Client: What part of the target, riboflavin kinase from Bilateria, does this 88-residue minibinder cover?
Target sequence: MKIKPNSELAKVLPYFTCGKIIKGFGRGSRELGIPTANFPEDVVKSLPEAVNRGIYFGWASVDNGPVYKMVMSIGWNPYYDNTEKSMETHIMHNFNRDLYGSVLKVCIAGYLRAEMNFNSLDALIEAIQNDIKQASEQLDKSEYKQYSDHPFFQNQE
Starting design: MKKDEEILKLAKEIIKMLIKRVKKRLDEQIKNGEDDTNSWYSVIYRLVLAKERGDPDNLVRFAEKFNFKDNEELVKLAKKLKRLLKKR

Consultant: It covers a largely nonpolar helix face running from the target's Leu121 to Ile132, the neighboring strand and loop around His90 to Asn94, and the stretch from Gly26 to Ile34. The binder's second helix supplies most of the contacts. All structures and binding outcomes here are computational estimates, and none has been measured.

Client: What happens with asparagine in place of the binder's Leu49, which rests against the target's Met92, His93 and Asn94?

Consultant: That design is disfavored by the calculation. Asn49 finds no consistent partner, so the likely cost is the lost nonpolar cover over that loop. The starting design remains the current lead.

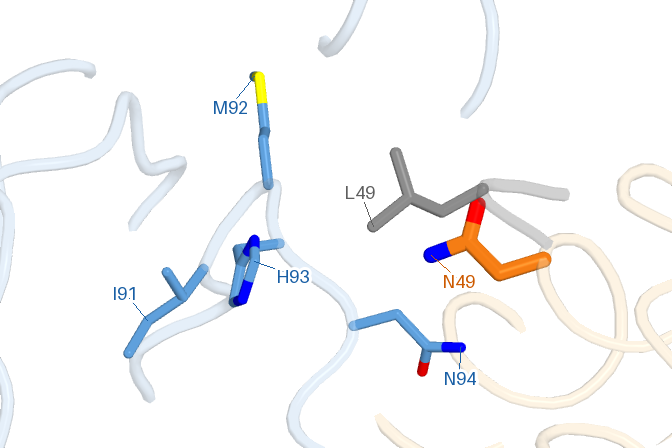
Asparagine in place of Leu49 near the target's Met92, His93 and Asn94, with the old side chain gray, the new one orange and target residues blue. In every panel, a dashed line is a polar contact in that particular model; the description keeps to bonds found in a majority of the models.

Client: How about methionine in place of both Lys23 and Ile44? Both touch the target's Leu121, and Ile44 also meets Leu124, Ile125 and Ile128.

Consultant: The pair is predicted to destabilize the complex greatly. Met23 still reaches Leu121, while Met44 loses Ile128. A flexible chain may fit this helix face less well than a branched one, but either swap could be responsible.

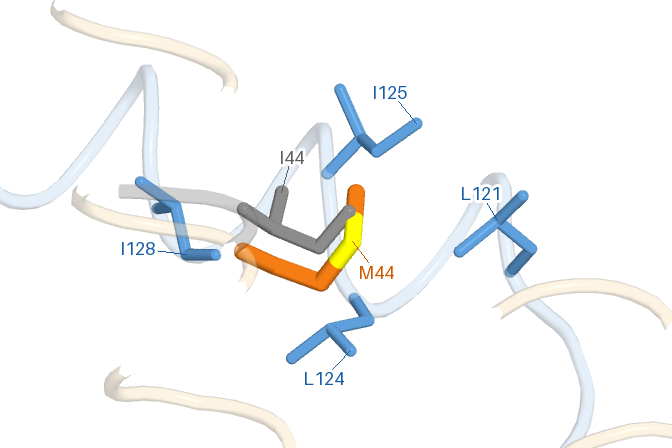
Methionine in place of Ile44, with the target's Leu121, Leu124, Ile125 and Ile128.

Client: Suppose asparagine in place of Leu49 comes with valine in place of Arg25, which forms a salt bridge with the target's Glu31?

Consultant: We expect a weaker binder. Val25 touches Glu31 without pairing charges, and Asn49 hydrogen-bonds to the target's Asn94 but gives up Met92 and His93. The swap at 49 is the likelier cause, since it is disfavored alone.

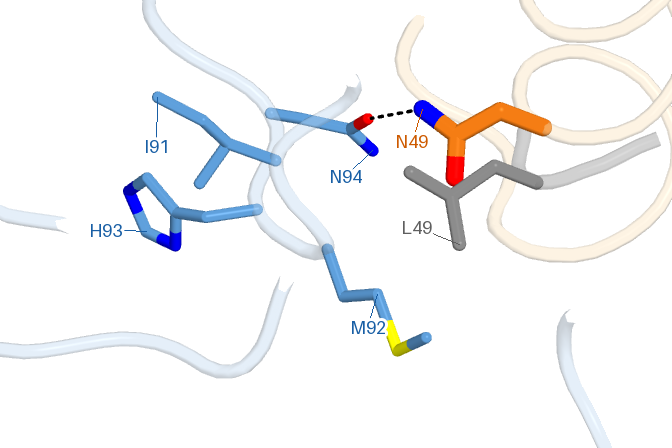
Asparagine in place of Leu49, beside the target's Ile91 through Asn94.

Client: And valine in place of Arg25 alone, leaving Leu49 as it is?

Consultant: The prediction hardly moves. Val25 has no lasting contact with the target, so the Glu31 salt bridge seems dispensable, perhaps because water competes well for such charges. This also points to Asn49 as the problem in the previous pair. Arg25 stays.

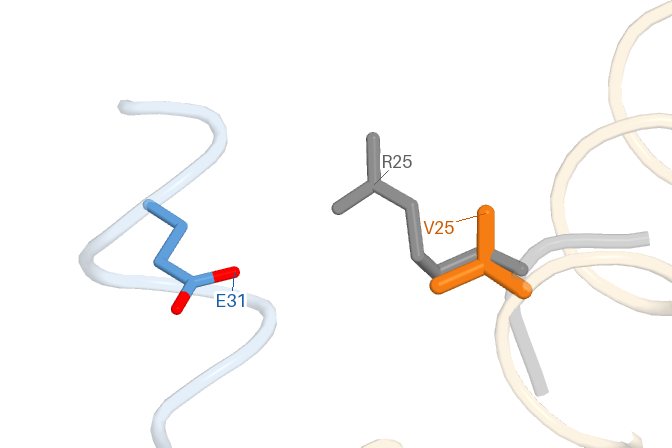
Valine in place of Arg25, with the target's Glu31.

Client: What about phenylalanine in place of both Leu26 and Tyr45? Leu26 touches the target's Leu121. Tyr45 lies among Val71, His90, Ile128 and Ile132 and hydrogen-bonds to the His90 backbone.

Consultant: This design is favored by the calculation and becomes the current lead, with both swaps carried forward. Phe26 spreads across the target's Phe118, Ser120 and Leu121, while Phe45 keeps the tyrosine's neighbors without the hydrogen bond. Broader ring contact at 26 may help, as may removing a hydroxyl from mostly nonpolar surroundings at 45. Neither can take the credit alone.

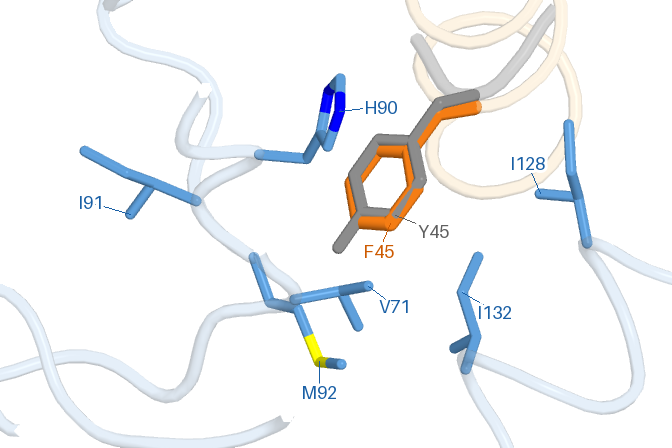
Phenylalanine in place of Tyr45, among the target's Val71, His90, Ile128 and Ile132.

Client: What does asparagine in place of Tyr41 do? That ring contacts the target's Ile55, His90 and Ile128, and its hydroxyl bonds to Asp131.

Consultant: The calculation puts it about level with the current lead, so Tyr41 remains. Asn41 only grazes the target's Ile55, Ser73, Leu124 and Ile128. New hydrogen bonds from the binder's Thr37 and Asn38 to the target's Asn117 may compensate, but the contacts don't fully explain this tolerance.

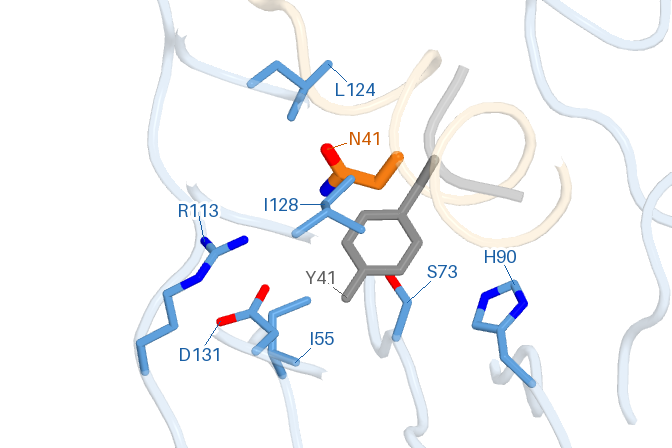
Asparagine in place of Tyr41, near the target's Ile55, His90, Ile128 and Asp131.

Client: And phenylalanine in place of Arg61, which in the current lead just brushes the target's Arg97 and Asp98?

Consultant: Predicted binding is essentially unchanged, and the swap is not kept. Phe61 settles against the target's Pro35, Asn96 and Arg97. That fairly polar rim probably offers a ring little to bury.

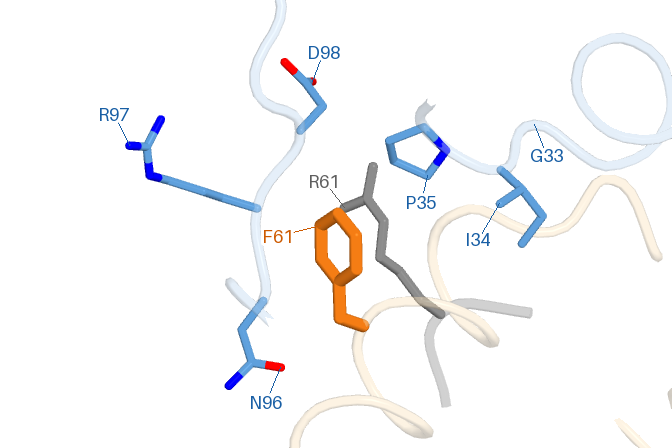
Phenylalanine in place of Arg61, with the target's Pro35, Asn96, Arg97 and Asp98.

Client: How does isoleucine fare in place of Asn38, which hydrogen-bonds to the backbone of the target's Met116?

Consultant: It is predicted to destabilize the complex. Ile38 makes only glancing contact with the target's Ser73 and Glu115, and its side chain cannot hydrogen-bond. Other designs lose the Met116 bond at no evident cost, so the trouble may be a branched, nonpolar group in a polar spot.

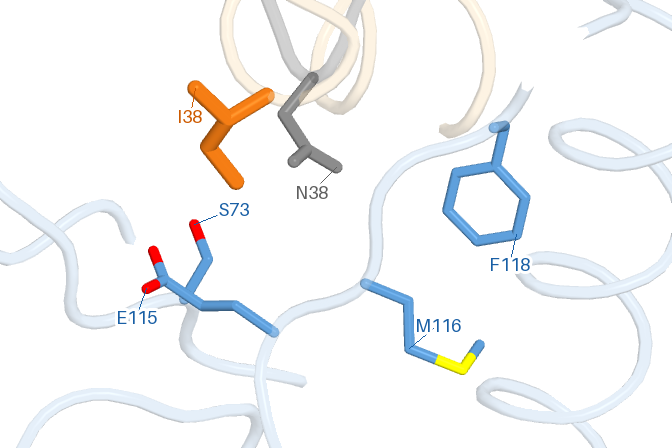
Isoleucine in place of Asn38, near the target's Ser73, Glu115 and Met116.

Client: What of threonine in place of Asp36, a loop residue with no regular partner on the target?

Consultant: The calculation shows no real preference, so Asp36 stays. Thr36 hydrogen-bonds to the backbone of the target's Phe118, but the binder's Glu34 loses its salt bridge to Arg27, among other shifts. Gains and losses may simply cancel.

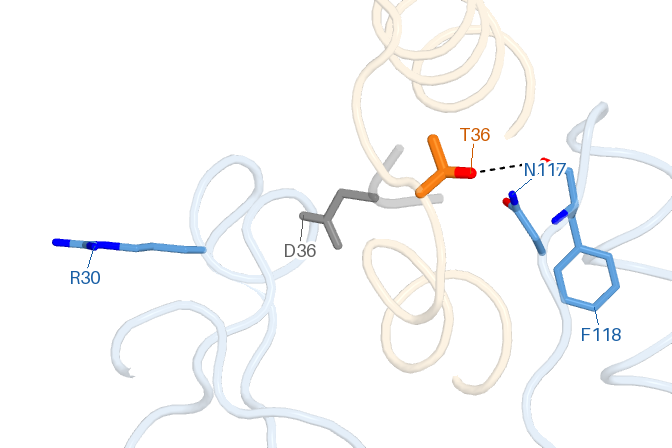
Threonine in place of Asp36, with the target's Arg30, Asn117 and Phe118.

Client: Take tyrosine in place of Phe45, plus tryptophan in place of Phe66. Phe45 sits among the target's Val71, His90, Ile128 and Ile132, and Phe66 touches Leu32.

Consultant: That combination is expected to be a weaker binder. Tyr45 recovers the hydrogen bond to the His90 backbone, and Trp66 still touches Leu32. The result fits a preference for phenylalanine at 45, though the bulkier tryptophan could equally be the cause.

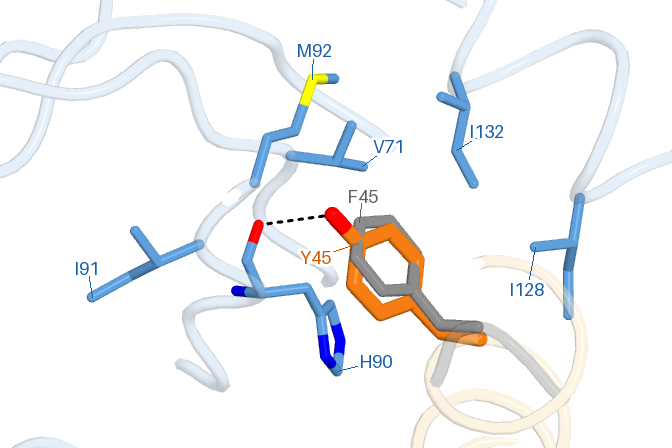
Tyrosine in place of Phe45, among the target's Val71, His90, Ile128 and Ile132.

Client: What about proline in place of Phe66, the loop residue against the target's Leu32?

Consultant: This swap is predicted to stabilize the complex, and the design becomes the current lead. Pro66 itself has no persistent target contact. Elsewhere, the binder's Arg21 now meets Leu32, while its Gln29 and Ser39 lie against Arg27. The benefit is presumably indirect: proline restricts the backbone and may reshape the loop so that other residues seat better.

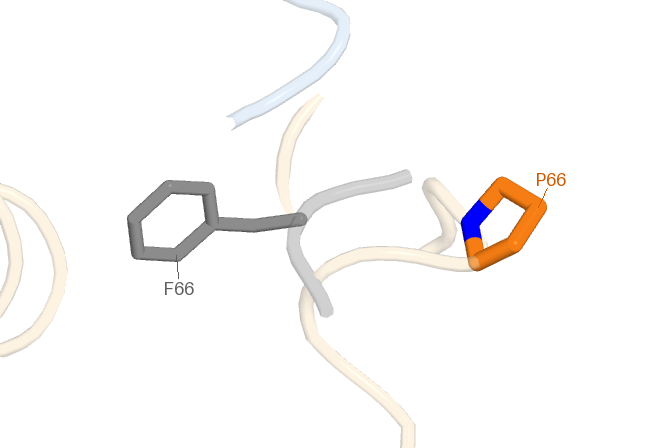
Proline in place of Phe66, with the old binder overlaid on the new pose and no target residue near enough to draw.

Client: And isoleucine in place of Val43, which contacts the target's Gly28 and Ile34?

Consultant: It makes little difference to the prediction and is not adopted. Ile43 meets the same residues, while the binder's Trp40 loses touch with Gly28 and Leu32. The extra carbon seems to find nothing new to cover.

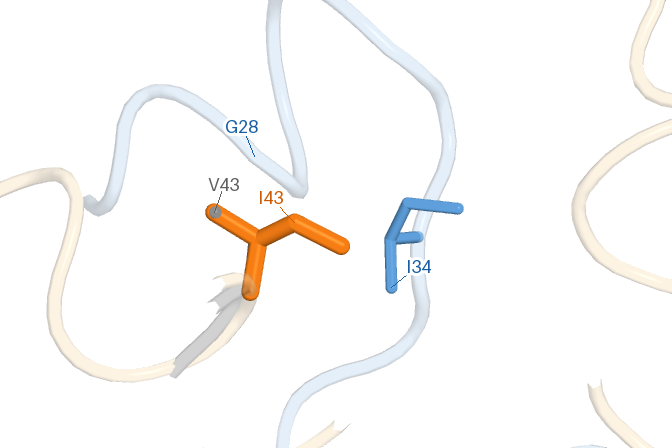
Isoleucine in place of Val43, with the target's Gly28 and Ile34.

Client: How about valine in place of Ile44, now against the target's Leu121, Ile125 and Ile128?

Consultant: Computed binding holds about steady, and Ile44 is retained. Val44 trades Leu121 for Leu124 and keeps Ile125 and Ile128. Either branched side chain appears to suit this face. Valine preserves the Ile128 contact that methionine loses, though that alone doesn't show why the methionine pair is disfavored.

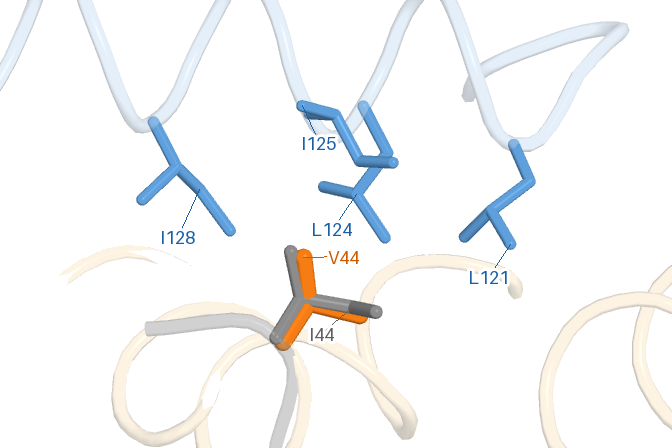
Valine in place of Ile44, with the target's Leu121, Leu124, Ile125 and Ile128.

Client: In the current lead, Leu49 still lies on the target's Met92, His93 and Asn94. What does asparagine in place of Leu49 do here?

Consultant: The calculation disfavors it again. Asn49 hydrogen-bonds to Asn94 but leaves Met92 and His93, and the binder's Arg46 loses its bonds to the Ile91 and His93 backbone. With or without a new hydrogen bond, asparagine apparently cannot replace leucine's nonpolar bulk.

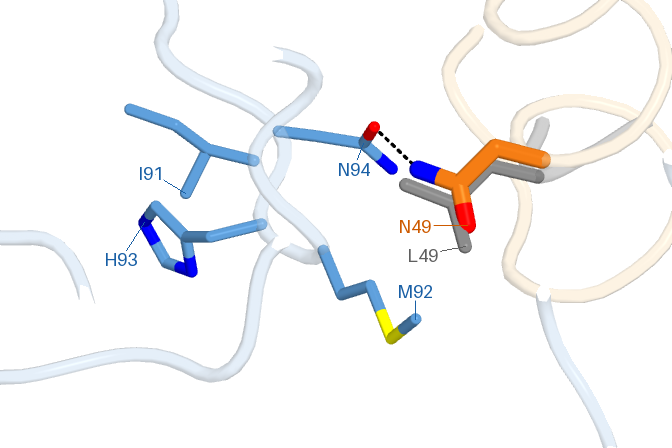
Asparagine in place of Leu49, alongside the target's Met92, His93 and Asn94.

Client: And arginine in place of Phe26, whose ring covers the target's Phe118, Ser120 and Leu121?

Consultant: A weaker binder is expected, so Phe26 stays. Arg26 hydrogen-bonds to the Phe118 backbone but loses the ring's broad contact. This suggests that the patch rewards nonpolar coverage more than a polar link.

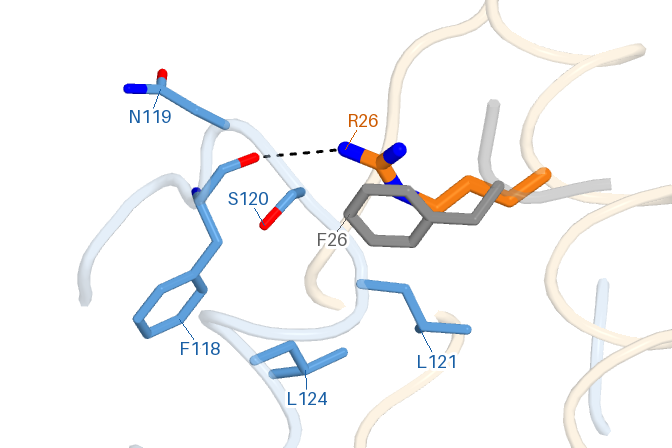
Arginine in place of Phe26, near the target's Phe118, Ser120 and Leu121.

Client: Which design is best overall?

Consultant: The one with phenylalanine in place of Leu26 and Tyr45, and proline in place of Phe66. The calculation strongly favors it over the start and predicts its interface with confidence.
Final design: MKKDEEILKLAKEIIKMLIKRVKKRFDEQIKNGEDDTNSWYSVIFRLVLAKERGDPDNLVRFAEKPNFKDNEELVKLAKKLKRLLKKR

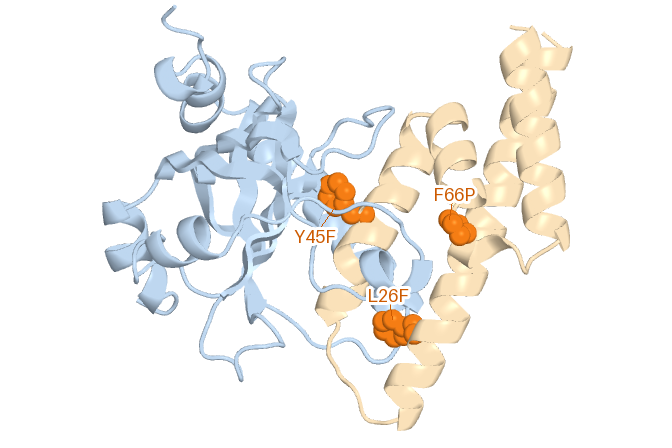
The whole final complex, with the target pale blue, the binder pale orange and the side chains that differ from the start as orange spheres.

Client: So what does this target want from a binder?

Consultant: The predictions favor nonpolar side chains at the main contacts. That means phenylalanine at binder position 26 over the target's Phe118 and Leu121, isoleucine or valine at 44 against Ile125 and Ile128, and leucine at 49 on the Met92 to Asn94 loop. Phenylalanine at 45, between Val71 and Ile132, also appears suitable, though that swap is never assessed alone. They favor polar asparagine at 38 and proline at 66, where loop shape may matter more than direct contact. Positions 25, 36, 41, 43 and 61 tolerate the swaps tried, without predicted gain.

The predictions argue against asparagine at 49, arginine at 26 and isoleucine at 38. They also disfavor methionines at 23 and 44 together, and tyrosine at 45 combined with tryptophan at 66. Above all, they discourage trading a well-seated nonpolar side chain at 26 or 49 for a hydrogen bond.